Scientist: The target is a bacterial protein containing a DNA polymerase beta domain, and the binder is a 65-residue minibinder.

Target sequence: MNEFGLSNTVMTKLETVFRRHPEVESVQIYGSRAMGSYREGSDIDLVLKGDISIHQLSDIIDEIDELLLPYMFDISVYDHIENTGLLEHIHRVGKQFLPTEHTSSISANH

Starting binder: PTFKNAYEGSRYFRRSMLDYVDQGMDPREAFERAMRRVLAQGGLTPAQKEYVRRALELFLKPYLQ

Modelled complex:
């Protein structure tokens, strides 16, 4: 279990999905899991950094859904967020969810 | 149409909503139109419709004014 209450298996499956999407430069987690106030059923709130289109986001969501993980994912593209309250929250509590190095390099550096 | 699960439903309506946006529809209008179709879908239970509504809302959250 990592600090977000997610297993290595869950993290590896998510890394595999993001590895297929080099447009994703980094992934941050926010919300209750980033703050350490999560419960077992808490959502996984992710924000993706990179030059990511809404269609690429839709593909990423499809691939995560296919993993059939027992979590609700709230996934947004950072550069598309206009809500200042959400941006302030992410800036205050956001944590690196995956290493900032991309894709196949991340996989190679267990 | 019958969906195998709520994920299939959310994927179907998310892609349909994106088609509206690609045609120049305002994202809020695209969401509302997709939701009218979700609510009319006879092949989804009320719980599945709520799951799809939440998934669409989360997907478009940054784009809704």
């Amino acid at each position: 279990m990592n600090e977000f209450g997610l297993s290595n298996t869950v993290m590896t499956k998510l890394e595999t999905v993001f590895r297929r999407h080099p447009e994703v430069e980094s992934v941050q987690i926010y919300g209750s899991r980033a703050m350490g106030s999560y419960r077992e059923g808490s959502d996984i709130d992710l924000v993706l950094k990179g030059d990511i289109s809404i269609h690429q986001l839709s593909d990423i969501i499809d691939e995560i859904d296919e993993l059939l993980l027992p979590y609700m994912f709230d996934i947004s593209v950072y550069d598309h967020i206009e809500n200042t309250g959400l941006l302030e929250h992410i800036h205050r509590v956001g944590k690196q969810f995956l290493p900032t190095e991309h894709t196949s390099s991340i996989s190679a550096n267990h | 149409p019958t969906f195998k699960n709520a994920y299939e439903g959310s994927r179907y309506f998310r892609r349909s909503m994106l088609d509206y946006v690609d045609q120049g529809m305002d994202p809020r209008e695209a969401f509302e139109r997709a939701m009218r179709r979700v609510l009319a879908q006879g092949g989804l239970t009320p719980a599945q419709k709520e799951y799809v509504r939440r998934a669409l809302e989360l997907f478009l959250k940054p784009y809704l004014q």

What does the site look like?

Colleague: One target helix presents hydrophobic Ile54, Leu57 and Ile61 among His55, Ser58, Asp62 and Asp65. A strand contributes Met72 and Asp74, with Asp43 and His80 also in reach. The binder uses its first and third helices. All structures here are computed, and each outcome comes from comparing scores of modelled interfaces, with nothing measured.

Scientist: The first trial changes the binder's Ser10 to Arg, Lys61 to Arg and Pro62 to Leu. Ser10 grazes the target's Asp65, Lys61 grazes Asp74, and Pro62 rests on His80. What happens?

Colleague: Predicted binding is greatly reduced. No reliable arrangement of the complex emerges, so there are no new contacts to read, and no single mutation can be blamed.

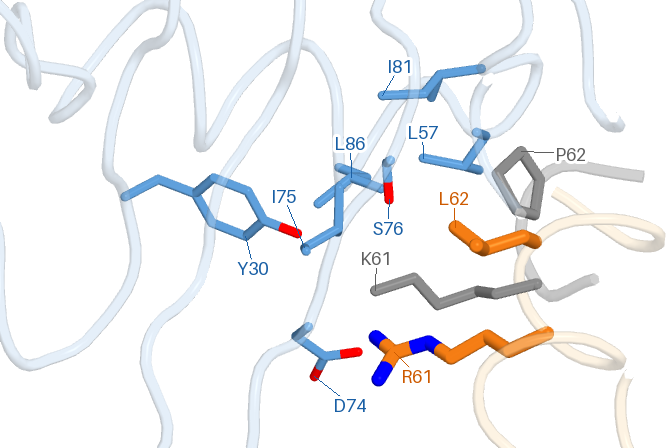
Binder Pro62 to Leu and Lys61 to Arg near target Tyr30, Asp74 and Ile81, with old side chains gray, new ones orange and target residues blue. Each close-up shows one of several predicted models, with close polar atoms joined by dashes; a bond that most other predictions lack is treated as absent in the text.

Scientist: What about binder Leu56 to Gly? This third-helix leucine has no lasting contact with the target.

Colleague: That is predicted to be beneficial, and it becomes the current lead. Glycine makes no contact either, and the binder's Arg14 loses a hydrogen bond to the backbone of target Ser58. The contacts don't explain the gain.

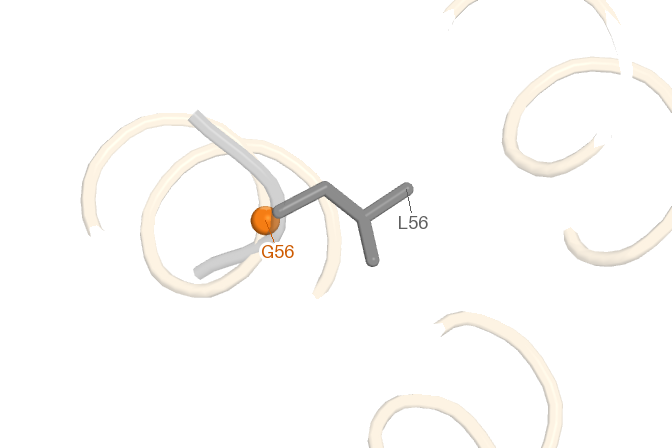
Binder Leu56 to Gly, with no target residue close enough to draw.

Scientist: Next come binder Arg11 to Lys, Lys61 to Tyr and Pro62 to Asn. In the current lead, Arg11 lies against target Asp62, Lys61 has a hydrogen bond to Tyr30 and a salt bridge to Asp74, and Pro62 meets His80.

Colleague: The combination is far inferior by the score. Lys11 still meets Asp62, and Asn62 hydrogen-bonds to Asp74, Ser76 and the Ile75 backbone. But Tyr61 holds no steady contact, and the binder's Tyr63 loses its hydrogen bond to His80. Those losses may outweigh the new bonds, though the mutations can't be separated.

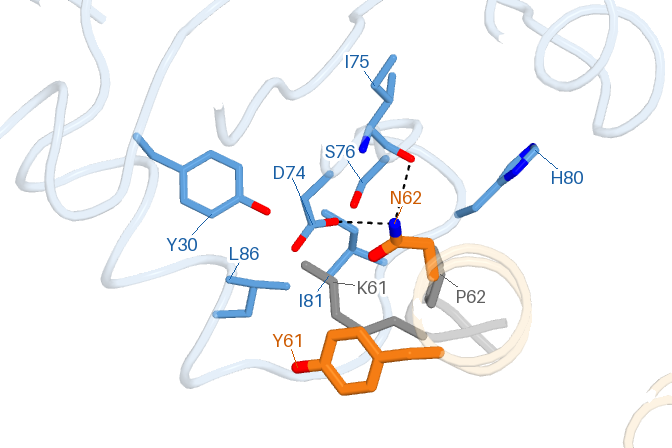
Binder Pro62 to Asn and Lys61 to Tyr near target Tyr30, Asp74, Ile75, Ser76 and His80.

Scientist: Binder Leu18, in the first helix, sits against target Ile54 and His55. How does Leu18 to His fare?

Colleague: Predicted affinity falls. Histidine touches Ile54 and Leu57 and hydrogen-bonds to Ser58, while the binder's Phe59 comes away from Ile54 and Leu57. A polar ring probably disturbs this hydrophobic cluster.

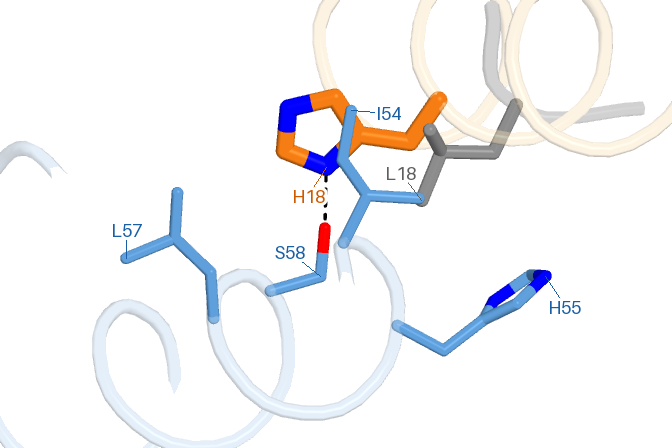
Binder Leu18 to His beside target Ile54, His55, Leu57 and Ser58.

Scientist: And binder Arg11 to Val, where the arginine lies against target Asp62?

Colleague: It is predicted to bind worse. Valine only brushes Asp62, and likely lacks both the reach and the positive charge that suit this acidic spot.

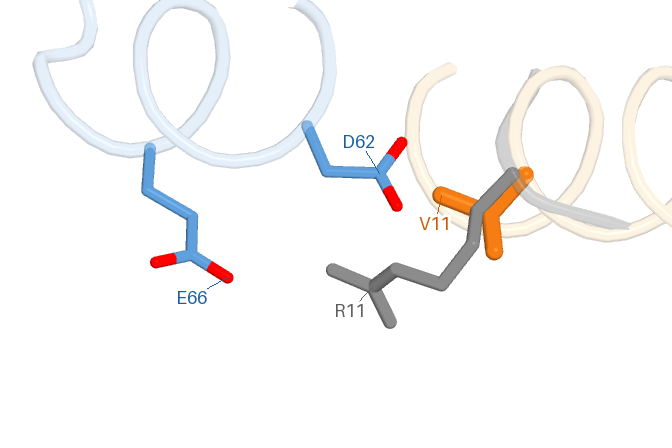
Binder Arg11 to Val near target Asp62 and Glu66.

Scientist: Binder Asp22 hydrogen-bonds to target His55. What does Asp22 to Thr do?

Colleague: The mutation is predicted to be deleterious. Threonine hardly reaches His55 and the bond is gone, suggesting that the carboxylate is the better partner for this histidine.

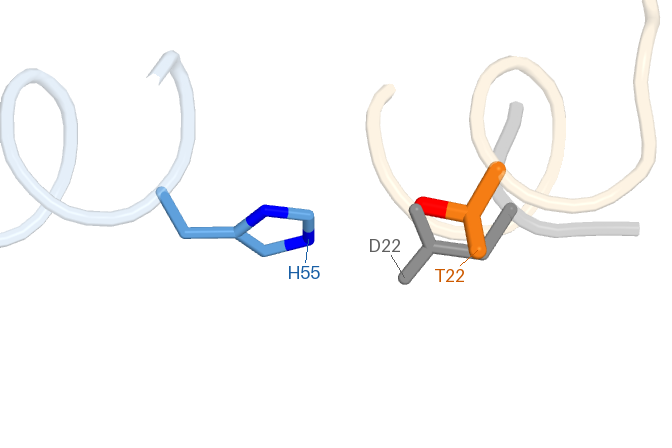
Binder Asp22 to Thr beside target His55.

Scientist: Now take binder Tyr51 to Asn, Phe59 to Thr and Pro62 to Gln. Tyr51 rests on target Met72, Phe59 on Ile54, Leu57, Ser58 and Ile61, and Pro62 on His80.

Colleague: Predicted affinity falls sharply, and the binder shifts position. Asn51 scarcely meets Met72, Thr59 has no stable contact, and Gln62 touches Leu57 and hydrogen-bonds to the Ile75 backbone. Stripping aromatic rings from hydrophobic surfaces is a plausible cause, but the proline changes too.

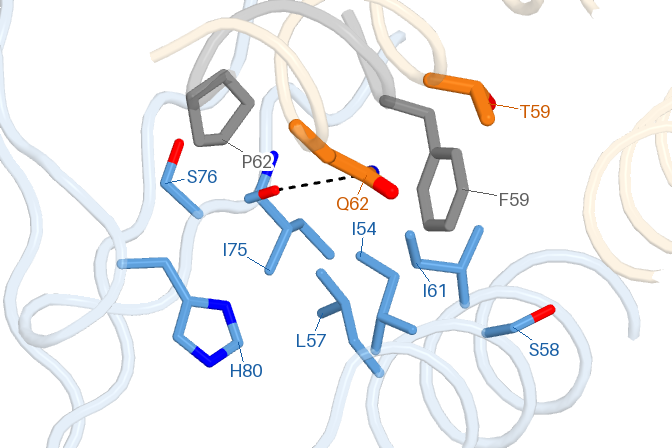
Binder Pro62 to Gln and Phe59 to Thr near target Ile54, Leu57, Ile61, Ile75 and His80.

Scientist: Binder Leu58, in the third helix, lies over target Met72 and Asp74. What about Leu58 to Arg?

Colleague: It is inferior by the score. Arginine forms salt bridges with Asp43 and Asp74 but gives up Met72. Covering that methionine seems to matter more than pairing with the nearby acids.

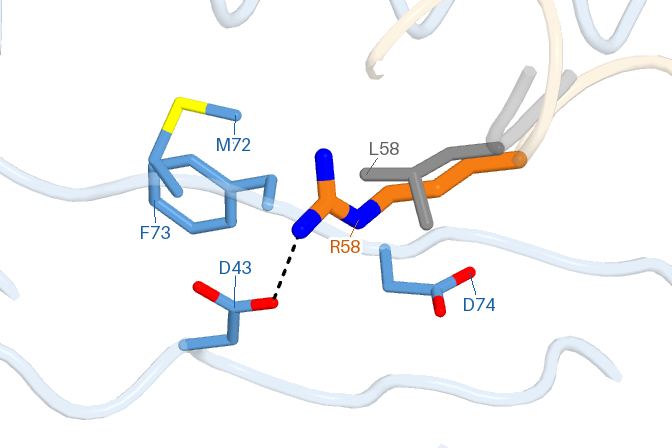
Binder Leu58 to Arg beside target Asp43, Met72, Phe73 and Asp74.

Scientist: And Leu58 to Phe, replacing the same leucine over Met72 and Asp74?

Colleague: Predicted binding is greatly improved, making this the current lead, with Gly56 retained. The ring keeps both contacts and extends to Asp43 and Phe73. Elsewhere, binder Lys61 reaches Leu86 and the Leu64 backbone bonds to Asn83, while Tyr63 loses its hydrogen bond to His80. A broad, flat hydrophobic side chain probably covers this strand more fully.

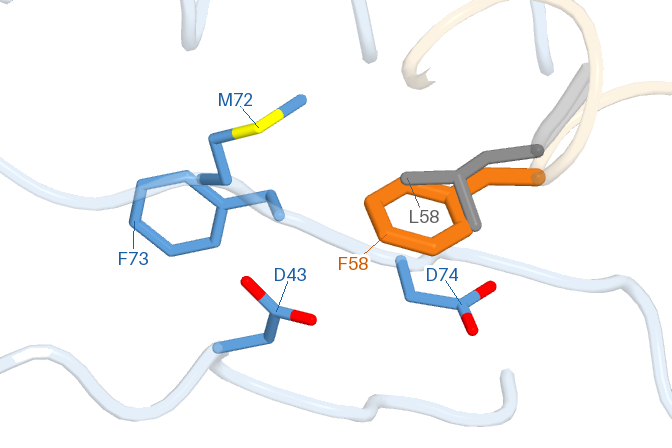
Binder Leu58 to Phe beside target Asp43, Met72, Phe73 and Asp74.

Scientist: Binder Lys4 sits in a loop, without a steady target contact. What comes of Lys4 to Arg?

Colleague: The design is predicted to bind worse. Arginine keeps the charge and also finds no partner, so the contacts offer no explanation.

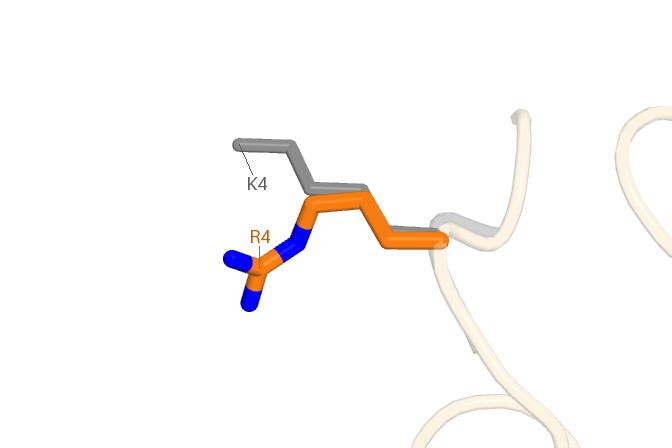
Binder Lys4 to Arg, with no target residue close enough to draw.

Scientist: How about binder Leu39 to Glu? That leucine is in the second helix and doesn't engage the target.

Colleague: This is predicted to be strongly deleterious. Glutamate doesn't engage it either, yet binder Phe58 loses Phe73 and the Leu64 bond to Asn83 disappears. The leucine may help hold the binder's helices together, a job a charged residue would do poorly.

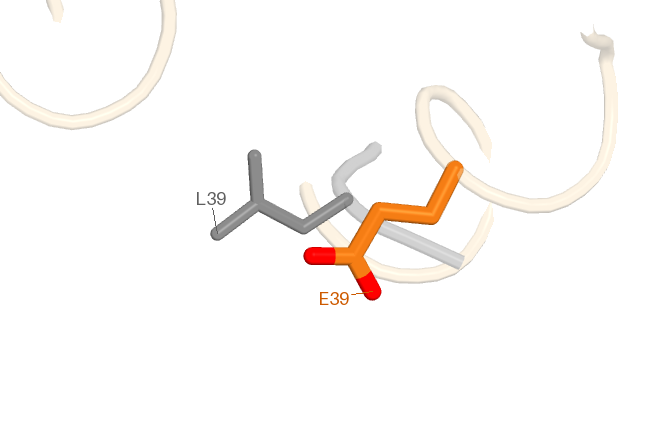
Binder Leu39 to Glu, with no target residue close enough to draw.

Scientist: Binder Tyr7, early in the first helix, leans on target Asp65 and Leu68. What about Tyr7 to Leu?

Colleague: Predicted binding is essentially unchanged, and the current lead keeps its tyrosine. Leucine holds on to Asp65 but not Leu68, so that contact appears to add little.

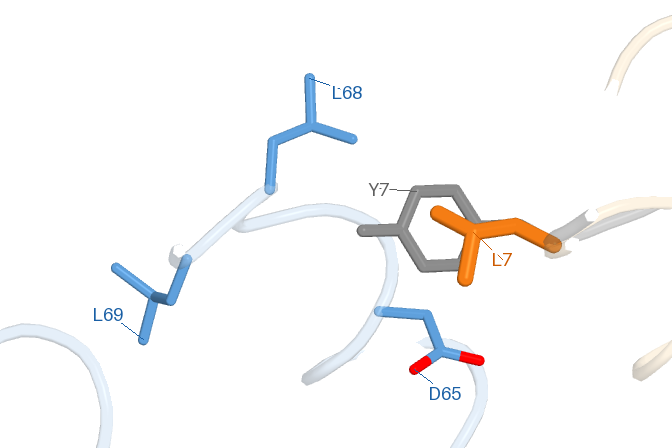
Binder Tyr7 to Leu near target Asp65, Leu68 and Leu69.

Scientist: Then there is binder Arg14 to Met. The arginine hydrogen-bonds to target Ser58, lies against Ile61 and forms a salt bridge with Asp62.

Colleague: Predicted affinity falls steeply, and the binder can no longer be placed with confidence. Methionine offers a long nonpolar chain but neither the charge nor the hydrogen-bond donors, so the arginine's polar tip probably anchors this helix.

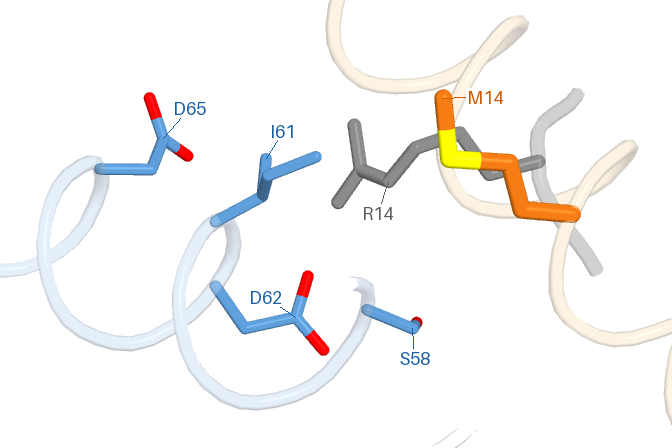
Binder Arg14 to Met near target Ser58, Ile61, Asp62 and Asp65.

Scientist: What does binder Leu18 to Arg do, given that the leucine rests on target Ile54 and His55?

Colleague: It is predicted to bind much worse. Arginine keeps His55 and gains a hydrogen bond to Ser58 and a salt bridge to Asp59. However, both it and binder Phe59 are out of contact with Ile54, Arg14 loses its bond to Ser58, and Arg11 loses a salt bridge to Asp62. As with histidine, a polar newcomer seems to gain contacts at its neighbors' expense.

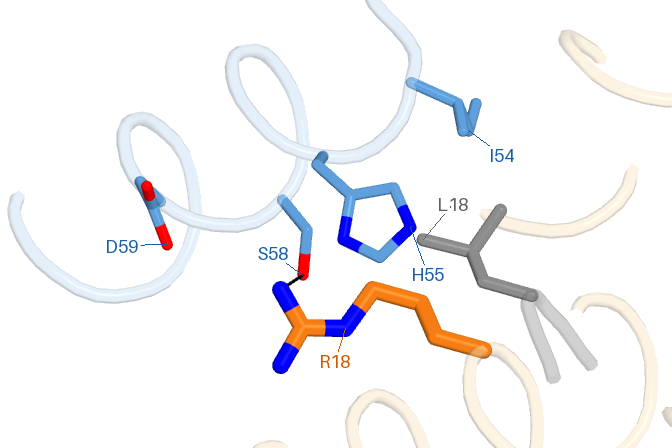
Binder Leu18 to Arg beside target Ile54, His55, Ser58 and Asp59.

Scientist: Another trial combines binder Met17 to Ala and Val21 to Met in the first helix with Arg37 to Ala in the second. None of the old residues has a persistent target contact.

Colleague: The set is superior by the score and becomes the current lead. Met21 just brushes Ile54, and neither alanine engages the target. Binder Pro62 and Tyr63 regain contacts with His80, and Phe59 with Ser58, while the contacts to Leu86 and Asn83 go. The helices may settle a little differently, but no one mutation can take the credit.

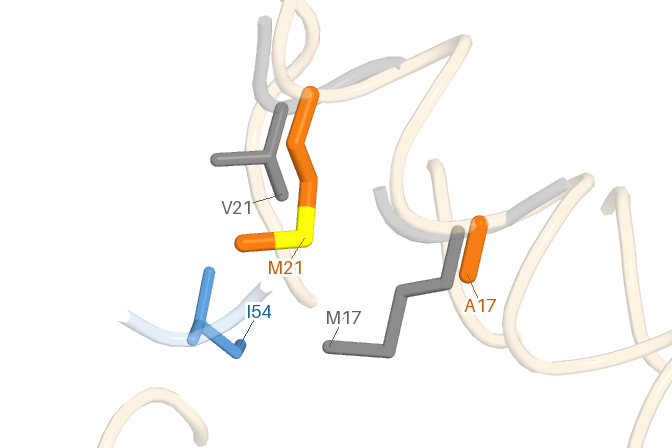
Binder Val21 to Met and Met17 to Ala near target Ile54.

Scientist: Binder Pro62 now rests on target His80 and Ile81. What about Pro62 to Ile?

Colleague: Predicted binding is severely reduced, with no dependable placement of the binder. Every trial replacing this proline fares far worse, and this one isolates it. Its compact ring or its constraint on the backbone may shape the end of the third helix.

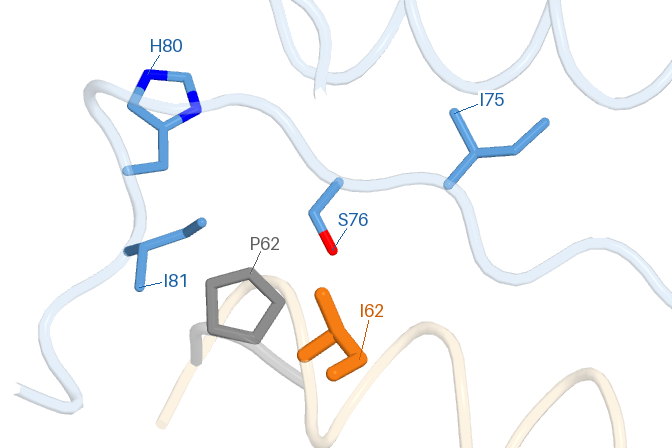
Binder Pro62 to Ile near target Ile75, Ser76, His80 and Ile81.

Scientist: Which design is best overall?

Colleague: The one carrying Leu56 to Gly, Leu58 to Phe, Met17 to Ala, Val21 to Met and Arg37 to Ala. It is predicted to bind far better than the start, with a confidently modelled interface.

Final binder: PTFKNAYEGSRYFRRSALDYMDQGMDPREAFERAMRAVLAQGGLTPAQKEYVRRAGEFFLKPYLQ

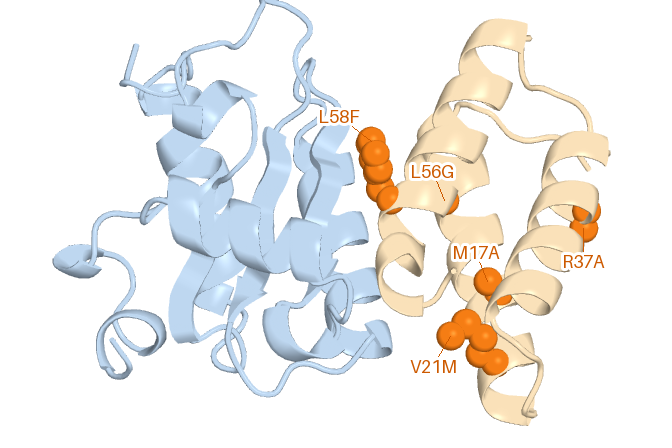
The whole final complex, with the target pale blue, the binder pale orange and side chains that differ from the start as orange spheres.

Scientist: So what does this target want from a binder?

Colleague: The predictions favor hydrophobic packing bordered by well-placed charges. On the binder, that means an aromatic ring at position 58 over target Met72, nonpolar Leu18 against Ile54, and Pro62 by His80. Arg14 and Arg11 suit the acidic surface around target Asp62, and binder Asp22 suits His55. The binder's Phe59 covers the hydrophobic side of the target helix, Tyr51 rests on Met72 and Lys61 pairs with Asp74, though these three are only changed in combinations. Position 7 tolerates leucine.

The predictions argue against trading hydrophobic packing at binder positions 18 and 58 for polar contacts, removing the charge at 11, 14 or 22, replacing Pro62, or putting an acid at 39. Even residues away from the target can matter, and an extra salt bridge is no assurance of better predicted binding.